# Sequence variants of a minibinder against Immunity protein 21

The target is Immunity protein 21 from Actinomycetes, possibly a single domain of it.

Target sequence: MTVSWTHVGRLWTNGEPFLAVDAGLREAWRGSSDDQFDQVVDLGWQDTGIAVGTGRAVLVGGDGVVRDDSWIEVLTAQDGSIAVVQASGSRYPDTVADALRFPHTDDQVGEVLRVPSGVLALFSAAVDGAGAHSTPLAPARPGPVPLRHGPPSSLRVDPGLLLPVTATSFQLRVRWYTALDDDACFARWLLTPVRSTHM

Starting binder: MSEKERRQREFVYELYEEYKEQLKKAVKSPEFKGMSPEEKKAYIKNTAIEFKDEAFRELDGLSLDVPVYIKQMFYALKMKFKESVR

The predicted pose of the binder on its target:
């Protein structure tokens, strides 16, 4: 079985991770105005999530071995899976495609992410989730994977992403820096739908 | 972005590059290679803290988002050497 991935947005990181969190919780994150980003800085290299208000976010992006600063690509599959790929190399869209095909059986198993609102918010952990110290969140838009990892065209506004989802719970799997052929490498955060259980 | 904020960001980036080069040399050294994984993590973290402290100390009248940028670059410096701790 092949999984068909659709590119739905890209995010610019200065090297920090982004939160992936239920949109209903975004106002509870004050990465900038209340210095909650310091909690992210203090996390261990193996930590995959952080508390946000009454719930949790997972962290995506920020693999400094892949690149210091980077676009990170966001993709969805028909089964409701979400992939976040940080890639580098001279054949950029091929590297993103290879990252999406790469096996996940040896990935680090992260926590379960809950998205009860049905909308996932993705934004820099270094800013607030809402308000005067936040960045705008753009709606997800299907489109082709960008051909190159080029510089951003505007650095004054670094929009995050609002992504409607069809599942309310996702198992996170993380693949840190992985070398491919030649100069190609990637890191990947994979969110796979799971049944919500209340046992 | 104001000209002052742009200059301050450029200073932070240049300082980051200096500390990155320092760490690149350090992780290849016999002293670092002889450390335990926990000692290696501490060394990298402490070097990144030195970067952050110098950035805040050397800049007067920080423009709007420069403190956030310093913290982003602090995290980036730590994570650049994540593979060196094994």

Nothing here was measured: all structures and effects on binding are a model's predictions.

## Q72→R

Q: In binder helix 4, Q72 hydrogen-bonds to target N14 and E16 and rests against A126. What does arginine do here?

A: The candidate ranks far worse than the start. R72 forms a salt bridge with target E16, but the N14 and A126 contacts go and the binder shifts. Polar fit seems to matter more here than complementary charge.

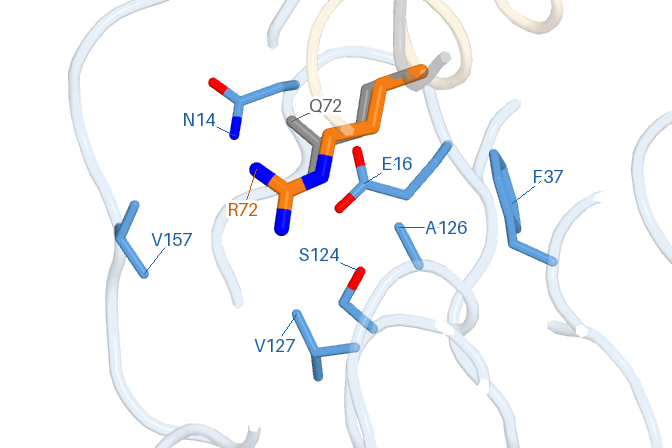
Q72→R near target N14, E16 and A126, with the old side chain gray, the new one orange and target residues blue. Each close-up shows one of several predicted models, with close polar atoms joined by dashes; the text follows the consensus of the predictions, so the two can differ.

## K82→R

Q: Binder K82, in helix 4, lies against target W45 and W176. How does arginine compare?

A: The prediction is essentially unchanged, so lysine stays. R82 keeps target W176 while binder V85 picks up W45, which may even things out.

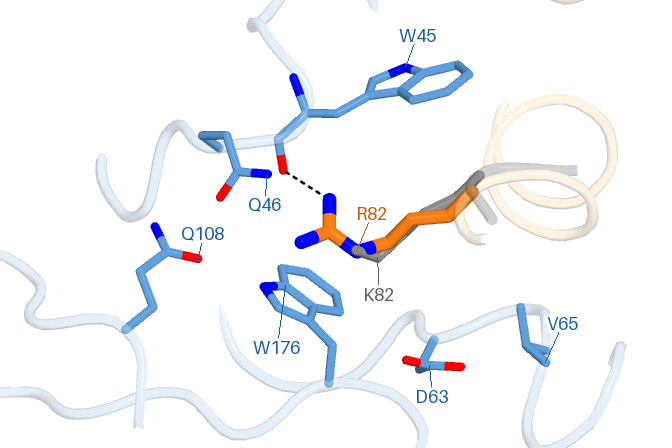
K82→R beside target W45, D63 and W176.

## P67→I

Q: Binder P67, in helix 4, has no lasting target contact. Does isoleucine make a difference?

A: It comes out ahead in the prediction and is carried forward. I67 has no lasting contact either, but binder L64 reaches target H133 and binder V85 reaches W45, while binder K82 leaves W176. Proline lacks a backbone NH, so replacing it may steady the helix.

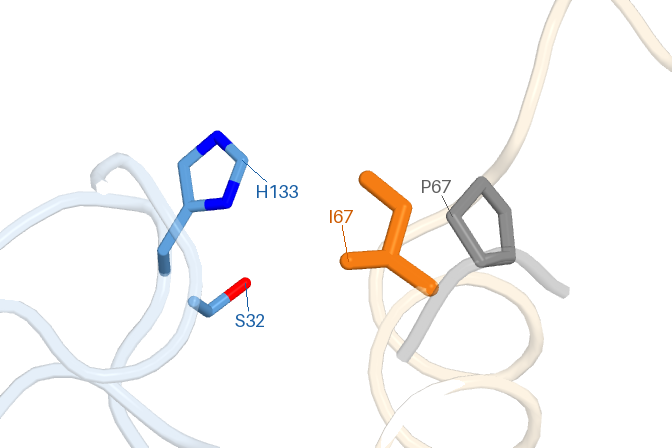
P67→I near target S32 and H133.

## Y75→W

Q: Binder Y75, in helix 4, nestles among target G15, E16, P17, F37, V40 and V41. How does tryptophan fare?

A: It is predicted to bind more weakly than the best design so far. W75 hydrogen-bonds to the backbone of target G15 and G62 but loses F37. The larger ring probably fits this pocket less well.

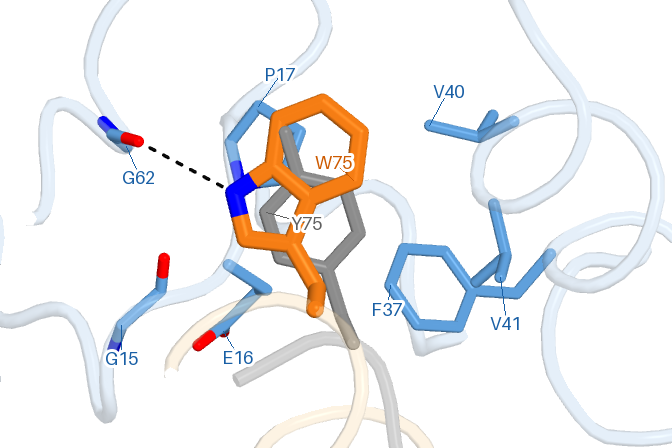
Y75→W among target G15, P17, F37, V41 and G62.

## V68→E/K80→R

Q: In helix 4, binder V68 touches target A126, and binder K80 forms a salt bridge with target D68. What follows from changing both?

A: The modelled interaction gets weaker. E68 trades target A126 for a hydrogen bond to S32, while R80 keeps the bridge and bonds to the backbone of target V65. Binder Q72 loses its hydrogen bond to target E16. Putting charge at a nonpolar contact may be the cost, but neither mutation is tested alone.

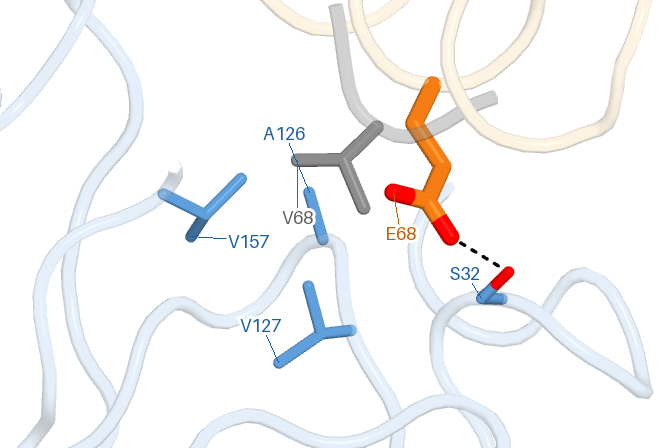
V68→E near target S32, A126 and V157.

## K45→V/A76→L

Q: Binder K45, in helix 3, has no stable target contact, and binder A76, in helix 4, just grazes target N14. What do valine and leucine bring?

A: This candidate is predicted to bind more tightly, and both mutations are kept. L76 lies against target G15 and D68, while V45 still finds no partner. Binder I44 also meets target W45, and binder K80 settles against G64. Leucine may fill spare room, though the credit cannot be divided.

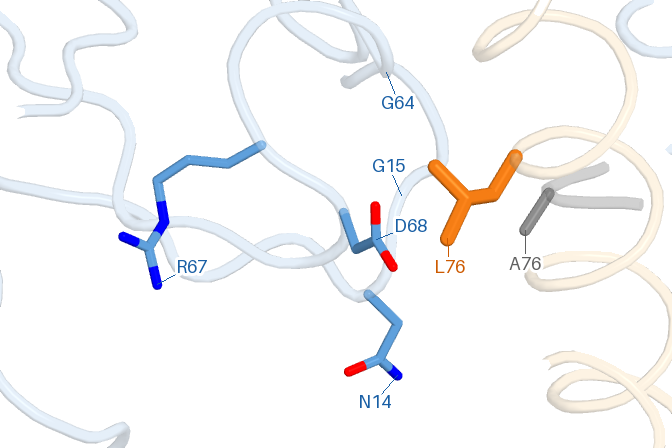
A76→L beside target N14, G15 and D68.

## K80→A/V85→E

Q: In helix 4, binder K80 pairs with target D68 and bonds to the G64 backbone, while binder V85 touches target W45. What happens with alanine and glutamate?

A: The candidate ranks about level and is not kept. Both positions lose their contacts, and the binder shifts, taking its Y16 and E17 away from target D68. A new salt bridge from binder K52 to target D38, and less repulsion at E17, may compensate.

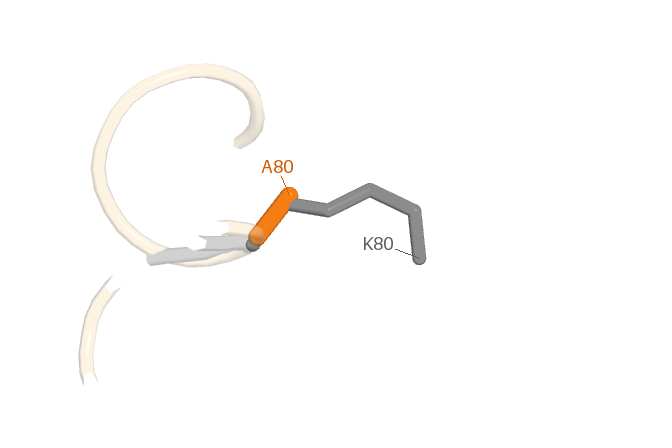
K80→A, with the old binder laid onto the new pose and no target residue close enough to draw.

## Q72→F

Q: Binder Q72 still hydrogen-bonds to target N14 and E16 and touches A126. How does phenylalanine compare?

A: It falls far behind in the prediction. The ring touches target N14, E16 and F37 but cannot make those hydrogen bonds, and binder L64 and V68 lose target S32. Together with the arginine result, this suggests the site suits a compact, neutral amide.

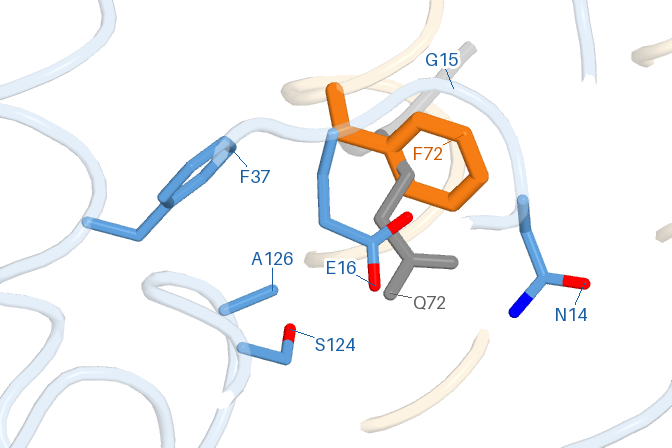
Q72→F among target N14, E16 and F37.

## R9→F

Q: Binder R9, in helix 1, only brushes target N14. What does an aromatic ring do here?

A: The ranking hardly moves, and arginine stays. F9 makes no lasting contact, although binder M73 now meets target N14. The position appears peripheral in this pose.

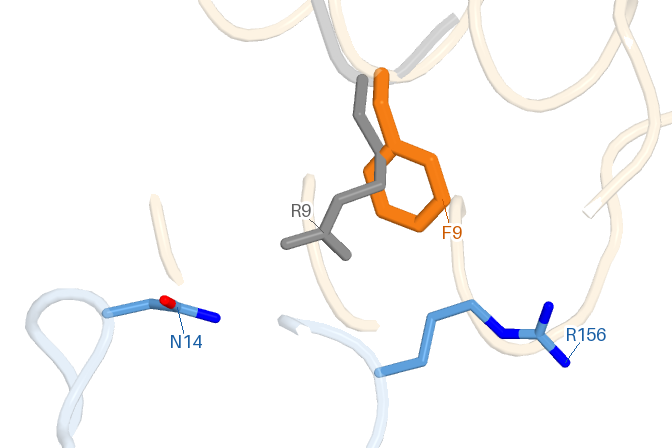
R9→F near target N14 and R156.

## K71→N

Q: Binder K71, in helix 4, forms salt bridges with target D35 and D38 and leans on F37. What if it becomes asparagine?

A: The modelled interaction gets much weaker. N71 keeps target F37 but loses the bridges, and new contacts between binder R9 and target L155 do not make up the difference. Lysine's charge and reach probably both suit this acidic patch.

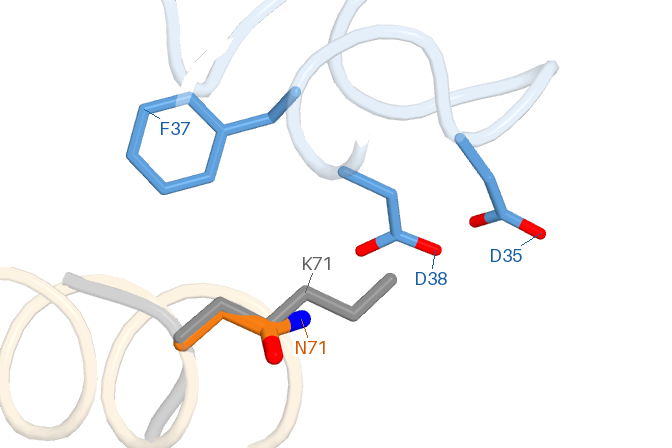
K71→N beside target D35, F37 and D38.

## L76→T/K82→M

Q: In helix 4, binder L76 touches target G15 and D68, while binder K82 touches target W45 and V65 and pairs with D63. How do threonine and methionine fare?

A: The pair ranks far worse. T76 keeps leucine's partners and bonds to the backbone of target N14, but M82 loses its hold, and binder K41 and I44 leave target W45. The losses around W45 and D63 are a plausible cause, though either mutation could contribute.

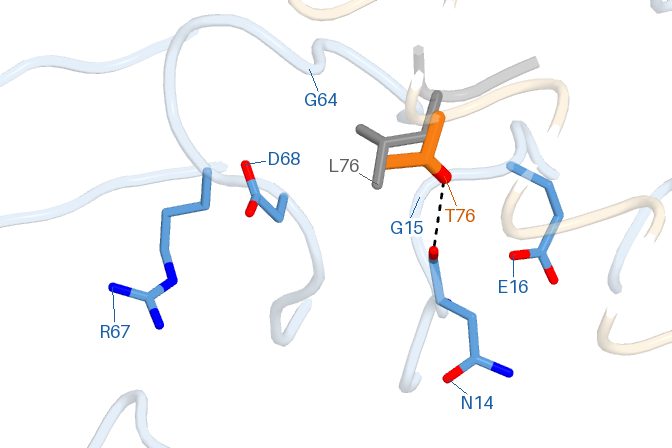
L76→T near target N14, G15 and D68.

## F74→Q

Q: Binder F74, in helix 4, rests on target V41. What does glutamine change?

A: Binding is predicted to be tighter, making this the best design so far. Q74 keeps target V41 and adds a hydrogen bond to D38. The binder shifts: its M1 and R9 reach target L155, while its Y16 and E17 leave target D68, ending a hydrogen bond but also a like-charge pairing. An amide may suit this border between nonpolar and acidic surface.

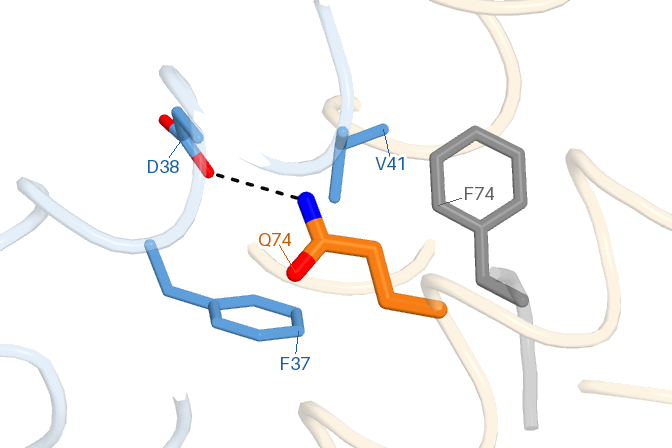
F74→Q beside target F37, D38 and V41.

## K41→E/Y75→G

Q: Binder K41, in helix 3, pairs with target D42 and touches W45, while binder Y75 sits among target E16, P17, F37, V40 and V41. What comes of glutamate and glycine?

A: The candidate comes out far behind in the prediction, with no reliable placement from which to read contacts. Glutamate may repel target D42, and glycine would empty the pocket and could loosen helix 4. Their effects cannot be separated.

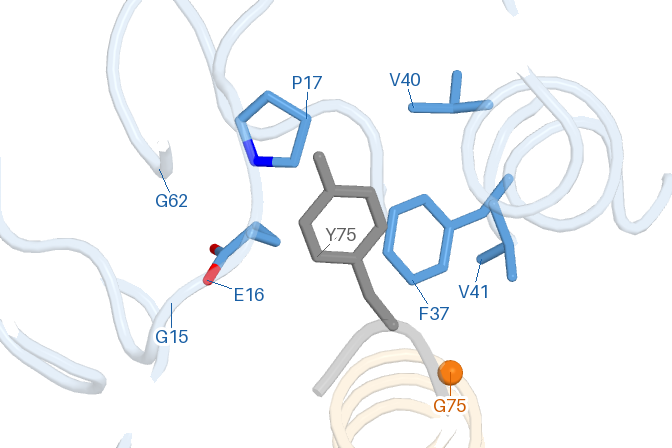
Y75→G among target E16, P17, F37, V40 and V41.

## I49→L/D65→E

Q: Binder I49, in helix 3, touches target D38. Binder D65, in helix 4, pairs with target R156 and bonds to the V157 backbone. How do leucine and glutamate compare?

A: Predicted binding is about the same, and neither is kept. L49 only skims target D38, and E65 keeps the R156 salt bridge without the backbone bond. Preserving each side chain's character seems to be enough here.

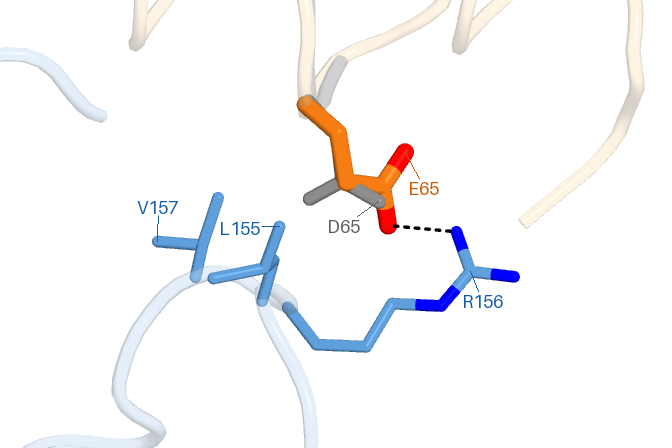
D65→E near target L155, R156 and V157.

## K52→N

Q: Binder K52, in helix 3, forms salt bridges with target D35 and D38. What does asparagine do?

A: It is predicted to bind far more weakly. N52 has no stable contact, and binder K41 loses its bridge to target D42. Binder K71 and K82 gain bridges to target D38 and D63, respectively, but these apparently cannot replace helix 3's grip on the acidic patch.

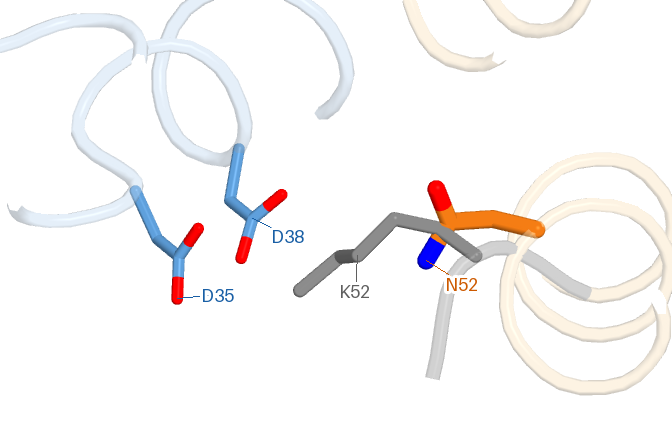
K52→N beside target D35 and D38.

## K71→D

Q: Binder K71 now hydrogen-bonds to the backbone of target G31, S32 and D34 and touches F37. What happens with aspartate?

A: The candidate ranks far worse, and its position on the target is uncertain. Aspartate cannot donate those hydrogen bonds and is probably repelled by nearby acids. As with asparagine, the result points to a need for a long, positive side chain.

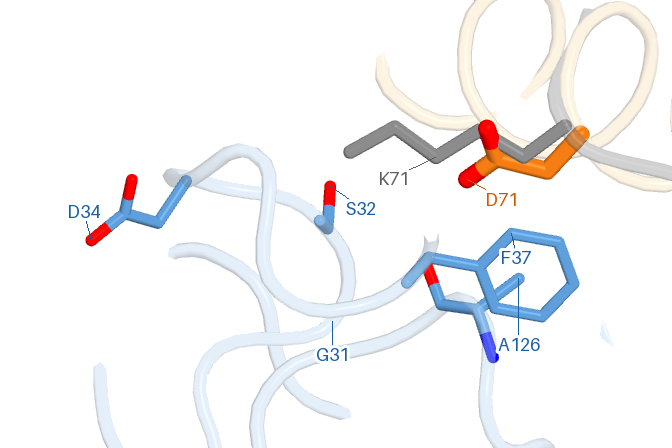
K71→D laid onto the earlier design's pose, near target G31, S32, D34 and F37.

## The final design and what the target favors

The best design overall carries K45→V/P67→I/F74→Q/A76→L. It ranks far better than the start, and its interface is predicted with confidence.

Final binder: MSEKERRQREFVYELYEEYKEQLKKAVKSPEFKGMSPEEKKAYIVNTAIEFKDEAFRELDGLSLDVIVYIKQMQYLLKMKFKESVR

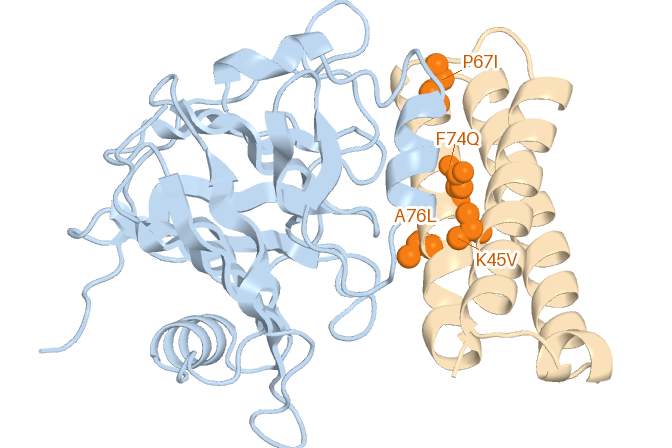
The final complex, with the target pale blue, the binder pale orange and side chains that differ from the start as orange spheres.

The predictions favor an interface carried by binder helices 3 and 4. Lysines suit the target's acidic stretch: binder K52 at target D35 and D38, binder K71 at the preceding loop and, less certainly, binder K41 at target D42. Glutamine is favored at binder 72, facing target N14 and E16, and at binder 74, between target D38 and V41. Tyrosine at binder 75 suits the pocket around target P17 and F37.

Isoleucine is preferred to proline at binder 67. Valine at binder 45 and 68 and leucine at 76 supply packing, though their support comes only from paired mutations. Binder K78, M79, K82 and V85 gather around target W45.

The predictions tolerate the binder changes tried at 9, 49, 65 and 85, arginine at 82, and alanine at 80 in the pair tested. They disfavor short neutral or acidic replacements for the lysines facing the acidic stretch, bulkier residues at 72, and a larger ring or, probably, no side chain at 75.